Learning what an antibody needs against a DUF6894 domain-containing protein

The target is a DUF6894 domain-containing protein from Methylobacterium: MPRYFFDIHDGEFLQDKDGLELANLSAARAEARRALTGLIGCCDEAKDAAHVRVDVRCEGGQRLLAATLLLVVEDIQAASLP

The starting antibody Fv has a heavy chain (HC) and a light chain (LC), each numbered sequentially from its first residue: VH: EVQLVESGGGLVQPGGSLRLSCAASGFTLDSRWMHWVRQAPGKGLEWVASIKASRGSISYADSVKGRFTISADTSKNTAYLQMNSLRAEDTAVYYCARATLHLDHLKISQYFAYWGQGTLVTVSS VL: DIQMTQSPSSLSASVGDRVTITCRASQSVSSNFLAWYQQKPGKAPKLLIYSTNKLQSGVPSRFSGSRSGTDFTLTISSLQPEDFATYYCQQQVDLYPWTFGQGTKVELK

Predicted complex (target, then binder):
Amino acid sequence: MPRYFFDIHDGEFLQDKDGLELANLSAARAEARRALTGLIGCCDEAKDAAHVRVDVRCEGGQRLLAATLLLVVEDIQAASLP
Amino acid sequence: EVQLVESGGGLVQPGGSLRLSCAASGFTLDSRWMHWVRQAPGKGLEWVASIKASRGSISYADSVKGRFTISADTSKNTAYLQMNSLRAEDTAVYYCARATLHLDHLKISQYFAYWGQGTLVTVSS
Amino acid sequence: DIQMTQSPSSLSASVGDRVTITCRASQSVSSNFLAWYQQKPGKAPKLLIYSTNKLQSGVPSRFSGSRSGTDFTLTISSLQPEDFATYYCQQQVDLYPWTFGQGTKVELK
């Protein structure tokens, strides 16, 4: 099975040195999505705006896809509220 | 060289407050996970709170939620622990630690490779 | 929450002995996210092993880690005078809480 590497960008860069053996790129895409949701949902508090990115590489080092998850929380208030 | 230096410990009465500082050098702390870990006299280690300043991510142990606040001032490269409503059971040496991350099968773990010397907090009437 | 129970709570040993310390997770875990720390009186903990069996830089090769099911083991193959200390395991599962074992004190016989 091909080996795919999942580099994480979350304010700092974490290079995947181990990788995962997965059936194909479609499986790697699914794993990237799952990893992104796990990274965003981690904590008691967080900023109202955040983004994390996962880059998927093949064994030869070529970047195959990048997935980014963006979270934005906005207050909905009228400017005239007392 | 990575260094962490805690300060601000001391004697305080129950119900009182203290602010601990963790001054970091040899790295910029804003994108790193920083932690407070405490150890009551003669007891084991207990995780207290964590912050990743760049993302504003914060977590607390149940024993301190609502009483303690972790923060960071990235311009001073310093993490803080504001401790309010202190209790006798909060008496401990408080350590500051920087996590090192390990990625294994798309899961990230944190282990504490860097520790400060600790600062003693005594809560006594 | 996953609780970590260390055994034994203390032990006495002689220089040159093989020492084994166990840390048991209260539930089956799918990851190898366990670390071992050494702490001497009045000092901060020192990381020995991360990821179950990986030696931290500068740690002597007499220290090793292993896993069988929910049991994680720290082994000191030939105890040295500087190894008399208290040892803690630490596991992180699904972000937090970070859980430490209660400690194992290794004393000179």

Every structure and every binding outcome here is computed, not measured, so whether any of these designs really binds is unknown.

What happens when the starting design, our first reference, takes HC R32Y/S59Y together with LC Y96N? Computed binding goes down, and the reference stays. In the reference, R32 in CDR-H1 forms a salt bridge with target E12, S59 in CDR-H2 lightly touches target C43 and D44, and LC Y96 in CDR-L3 hydrogen-bonds to target D44. The variant's predicted pose is too uncertain to read new contacts from. One likely factor is that tyrosine cannot supply arginine's positive charge opposite E12, though the three swaps are not separated.

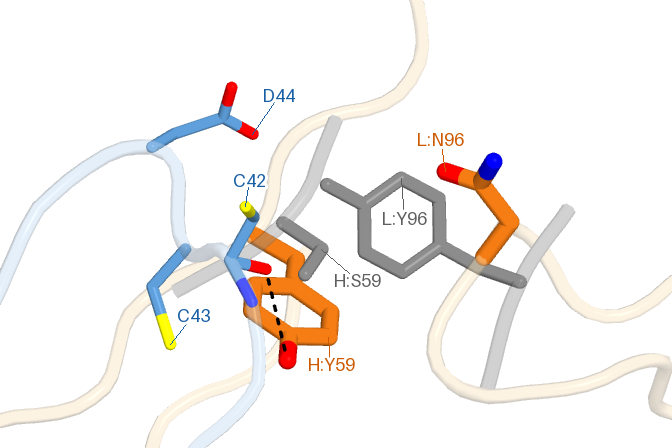
HC S59Y and LC Y96N near target C42, C43 and D44, with the old side chains in gray, the new ones in orange and the target's residues in blue. These views use one predicted model apiece and draw its polar contacts as dashes; the description keeps to bonds found in a majority of the models.

Does it matter which basic residue sits at HC 32, or which oily one at HC 106? The next variant joins R32K/L106M. Computed binding holds about level, so neither swap is carried forward. K32 keeps the salt bridge with target E12. In CDR-H3, L106 packs against target F6, L20 and E31, while M106 keeps F6 and L20 and trades E31 for A35. Both swaps preserve the character of the side chain, which probably explains the small effect.

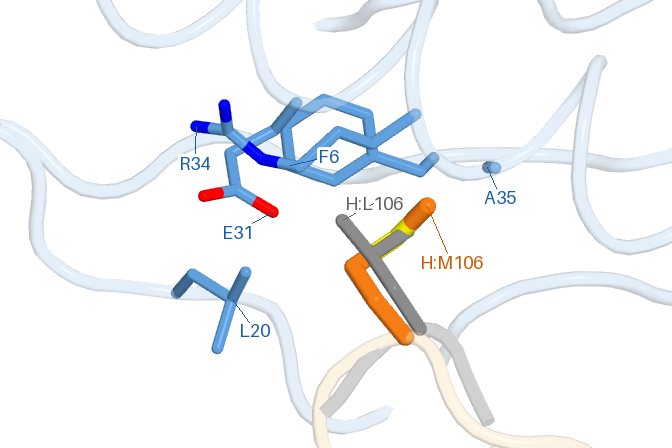
HC L106M beside target F6, L20, E31, R34 and A35.

Can swaps at positions with little or no target contact change the outcome? Try HC A53S/H102P, one in CDR-H2 and one in CDR-H3. Computed binding goes down, and the reference stays. A53 only grazes target K47, and H102 has no steady partner, so the lost contacts explain little. The variant's pose is also unsettled. Proline is rigid, so P102 may disturb the shape of the CDR-H3 loop, but A53S changes at the same time and the cause remains open.

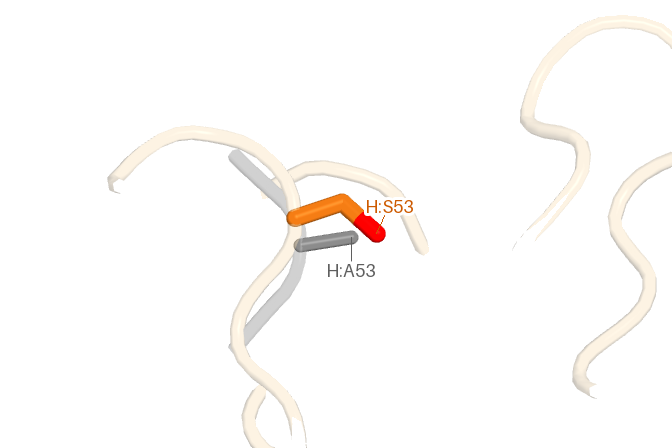
HC A53S, with no target residue close enough to be drawn.

What if the heavy chain carries more arginine, through K52R/S54A/L101R? Computed binding goes up, and all three swaps enter the reference. K52, in CDR-H2, bridges target D10 and E12; R52 keeps the salt bridge with D10 and the hydrogen bond to its backbone. A54 still bonds to target K47, because that bond comes from the binder's backbone. The clearest gain is in CDR-H3: L101 only packs on target L14, while R101 keeps that packing and adds salt bridges with D10 and E12. Extra positive charge beside two acids is a plausible reason, though the swaps are not tested singly.

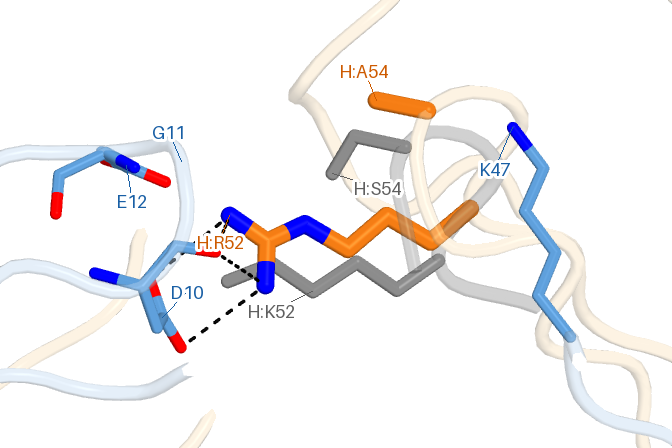
HC K52R and S54A near target D10, G11, E12 and K47.

Would another arginine help, this time at HC 103, alongside G56D/I58P in CDR-H2? Computed binding goes down, and the reference is unchanged. R103 does find partners: it has a salt bridge with target D16 and a hydrogen bond to the backbone of F6, though it gives up L103's packing on L14. Meanwhile I58 loses its backbone hydrogen bonds with target D44 and E45 on becoming proline, and neighboring R55 and A54 lose their backbone bonds to K47. Proline's poor fit for backbone bonding may outweigh what R103 gains, but the swaps cannot be told apart.

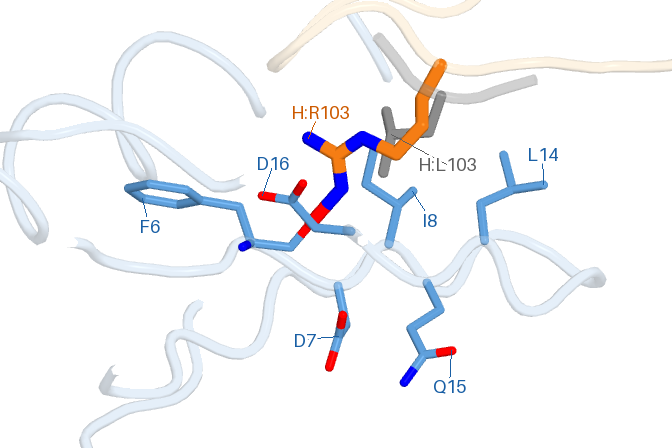
HC L103R near target F6, D7, I8, L14, Q15 and D16.

How does the reference respond to HC D104G/I108L with LC Y96F? Computed binding goes down, and none of the three is kept. D104, in CDR-H3, sits near target D18, a like charge, and G104 removes that clash. I108 packs on target I8, L14 and L39, whereas L108 keeps only L39. LC position 96 has just slight contact before and after. The lost packing at 108 is the most visible cost, but it is not isolated here.

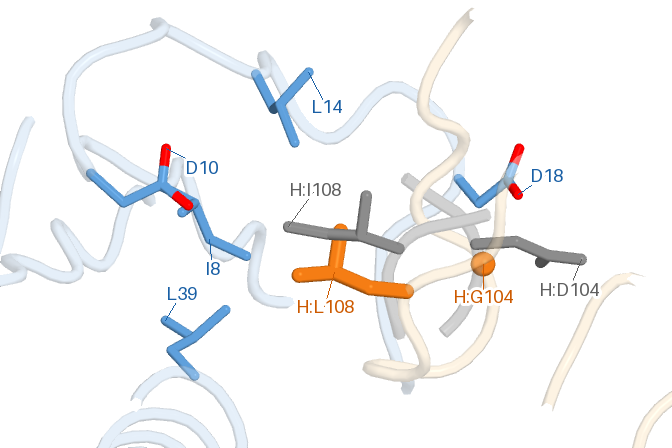
HC I108L and D104G near target I8, D10, L14, D18 and L39.

Could an aromatic ring replace the arginine at HC 101, if H105R comes with it? Computed binding goes far down, and the reference stays. R101 holds salt bridges with target D10 and E12 and packs on L14; H105 only brushes D18, G19 and L20. The variant has no settled pose, so its own contacts can't be read. Phenylalanine has no charge to offer the two acids, which is a likely part of the loss, though H105R could also contribute.

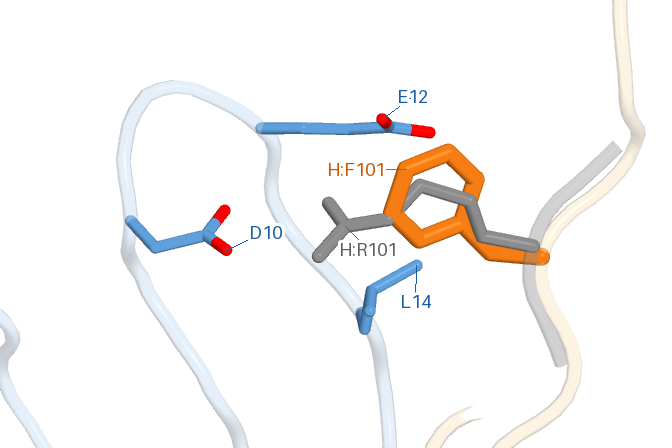
HC R101F laid onto the earlier design's pose, with target D10, E12 and L14.

What does R101F do in different company, with HC S31L/L106H? Computed binding goes far down again, and the reference keeps R101, S31 and L106. The pose is once more uncertain. S31 makes only light contact with target G11 and E12, but L106 packs on F6, L20, E31 and A35. Losing charge at 101 and placing a more polar histidine among mostly oily neighbors at 106 are both plausible causes, with no way to divide the blame.

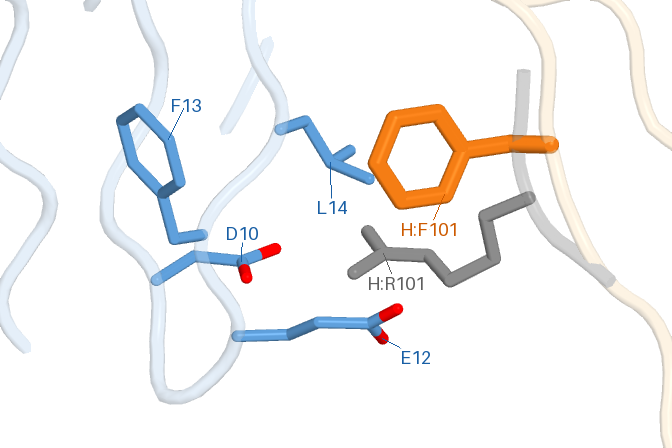
HC R101F laid onto the earlier design's pose, with target D10, E12, F13 and L14.

How particular is HC 108 about the shape of its oily side chain? I108M asks this on its own. Computed binding goes down, so isoleucine stays. M108 still packs on target L14 and L39 but loses I8. As this is a single swap, the drop belongs to it, and the likely reason is that methionine's longer, unbranched side chain fills this spot less well.

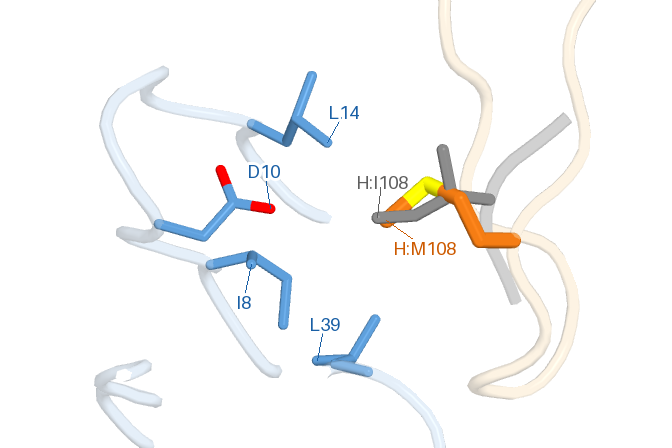
HC I108M beside target I8, D10, L14 and L39.

And in CDR-H2, what becomes of R55K/S57M? Computed binding stays about level, and the reference is not changed. R55 bonds to the backbone of target D10, and K55 does the same while also reaching the backbone of H51. The backbone pairing with K47 survives. M57 packs on C43, which S57 only grazes. Keeping the positive charge at 55 probably helps this pair go unnoticed.

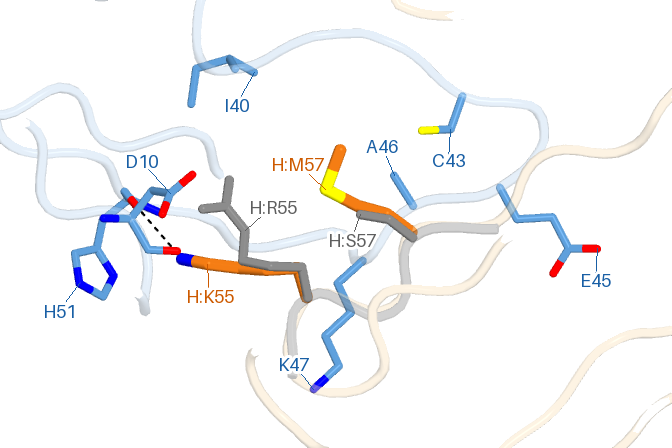
HC R55K and S57M near target D10, I40, C43, E45, A46, K47 and H51.

What if leucine returns at HC 108, now with G56S/S59T? Computed binding goes down, and the reference stands. L108 packs on target L14 and L39 but, like the methionine, misses I8. In CDR-H2, S56 gains packing on K47, while R55 loses its backbone bond with K47 and I58 loses one with E45. Poorer packing at 108 and weaker backbone pairing are both reasonable suspects.

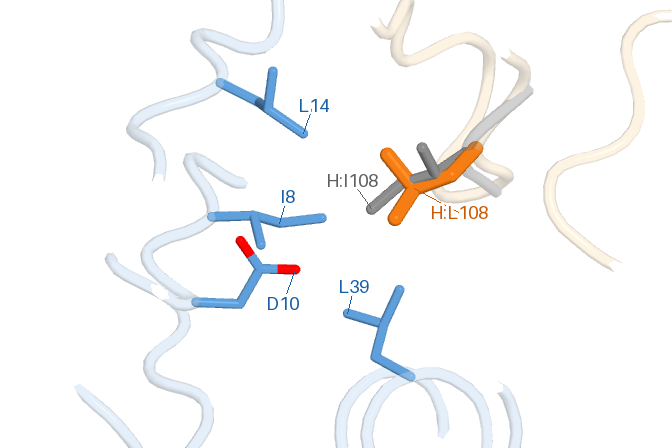
HC I108L beside target I8, D10, L14 and L39.

What does HC D104 contribute next to target D18? D104S tests it alone. Computed binding goes up, and S104 joins the reference. Two negative charges faced each other before; now serine hydrogen-bonds to D18. Removing the repulsion and adding a polar partner is a simple reading of the gain, which comes even though L106 no longer packs on L20.

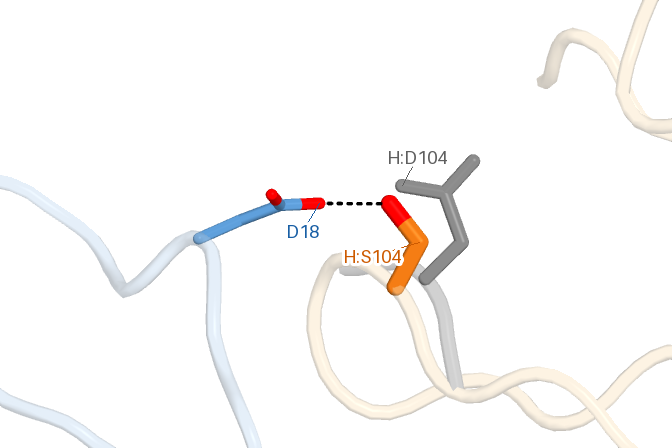
HC D104S beside target D18.

Is the histidine at HC 105 worth its side chain? H105G removes it. Computed binding holds about level, so the reference keeps H105 for now. The histidine's packing on target L20 disappears, but G105 forms a hydrogen bond to D16 through its own backbone. One contact may roughly pay for the other.

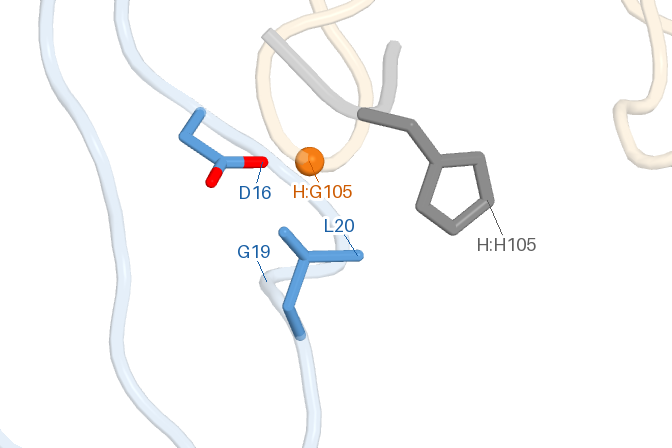
HC H105G near target D16, G19 and L20.

Then what if H105G is paired with a smaller residue next door, as L103A/H105G? Computed binding goes up, and both swaps are carried forward. L103 packs on target I8, L14 and D16; A103 keeps only L14. G105 again bonds to D16 through its backbone, and S104 now packs on D18 as well as bonding to it. Since H105G alone made little difference, L103A appears to matter, by itself or through the pairing. A smaller side chain may let the loop sit closer, but contacts are lost elsewhere too, so that is tentative.

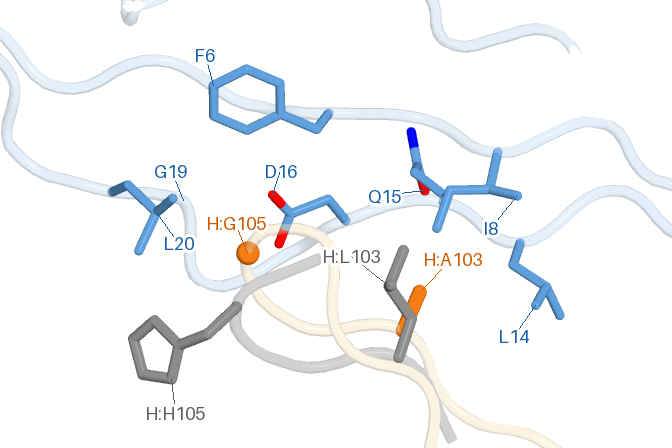
HC L103A and H105G near target F6, I8, L14, Q15, D16, G19 and L20.

What follows from HC R55F/G56S/S104D, which puts aspartate back at 104? Computed binding goes far down, and the reference stays. F55 packs on target D10 and G11 but loses R55's hydrogen bonds to the backbones of D10 and I40. S56 loses the backbone pairing with E45. D104 again brings a negative charge close to D18, and to D16 too. The lost positive charge and the returned negative one both suit this acidic surface poorly, though their shares are unknown.

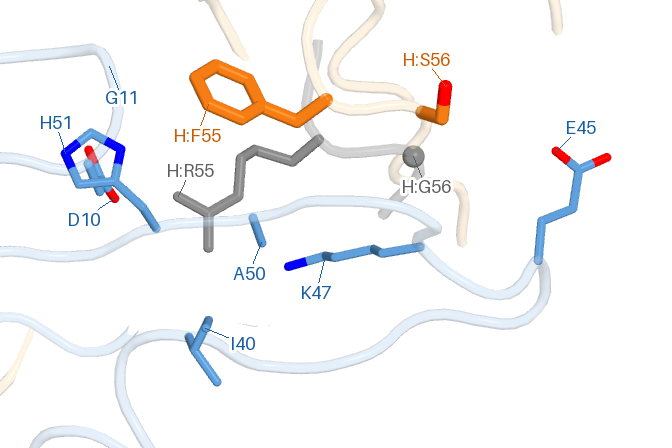
HC R55F and G56S near target D10, G11, I40, E45, K47, A50 and H51.

Does HC H102 tolerate a smaller polar residue, as in H102T? Computed binding stays about level, and the histidine remains. H102 barely reaches target D18, and T102 has no steady contact, so there is little to lose.

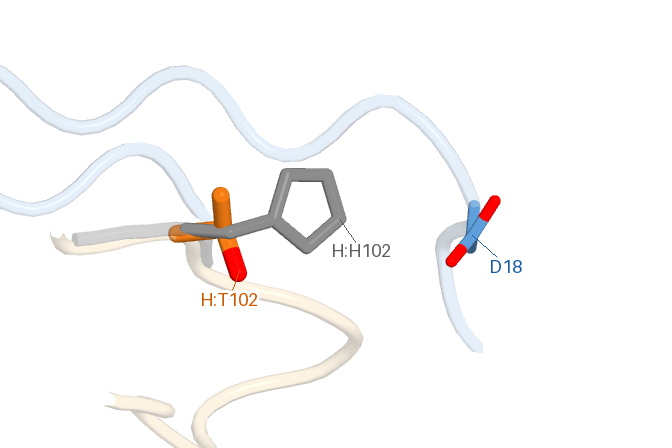
HC H102T near target D18.

The overall best design is therefore the reference carrying HC K52R/S54A/L101R/L103A/D104S/H105G, with the light chain unchanged. Its computed binding is far up from the start, and its predicted pose is confident: VH: EVQLVESGGGLVQPGGSLRLSCAASGFTLDSRWMHWVRQAPGKGLEWVASIRAARGSISYADSVKGRFTISADTSKNTAYLQMNSLRAEDTAVYYCARATRHASGLKISQYFAYWGQGTLVTVSS VL: DIQMTQSPSSLSASVGDRVTITCRASQSVSSNFLAWYQQKPGKAPKLLIYSTNKLQSGVPSRFSGSRSGTDFTLTISSLQPEDFATYYCQQQVDLYPWTFGQGTKVELK

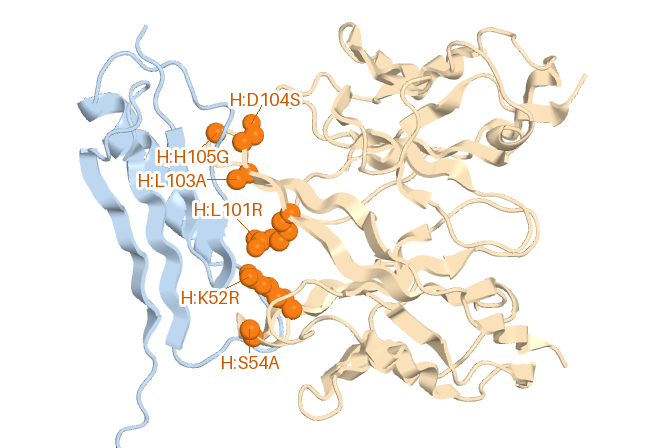
The whole final complex, with the target in pale blue, the binder in pale orange and the side chains that differ from the start as orange spheres.

What, then, do the predictions favor against this target? First, positive charge facing the acids D10 and E12. HC R32, R52 and R101 form salt bridges there, and lysine seems acceptable at 32. R55 bonds to nearby backbone, and lysine seems acceptable there as well. Phenylalanine at 101 or 55 appears only in variants that fall far.

Second, a small polar residue at HC 104. Serine beats aspartate beside D18 in a direct test, so negative charge is best avoided there. Next to it, alanine at 103 with glycine at 105 is favored as a pair.

Third, well-shaped oily side chains. Isoleucine at HC 108 reaches I8, L14 and L39; methionine alone is worse, and leucine appears only in variants that go down. At 106, leucine packs on F6, A35 and V54, and methionine looks tolerable, while histidine is a doubtful choice.

Last, take care with the CDR-H2 backbone around G56 and I58, where swaps to serine or aspartate at 56 and proline at 58 occur only in losing groups. HC 102 accepts threonine, but proline there remains suspect.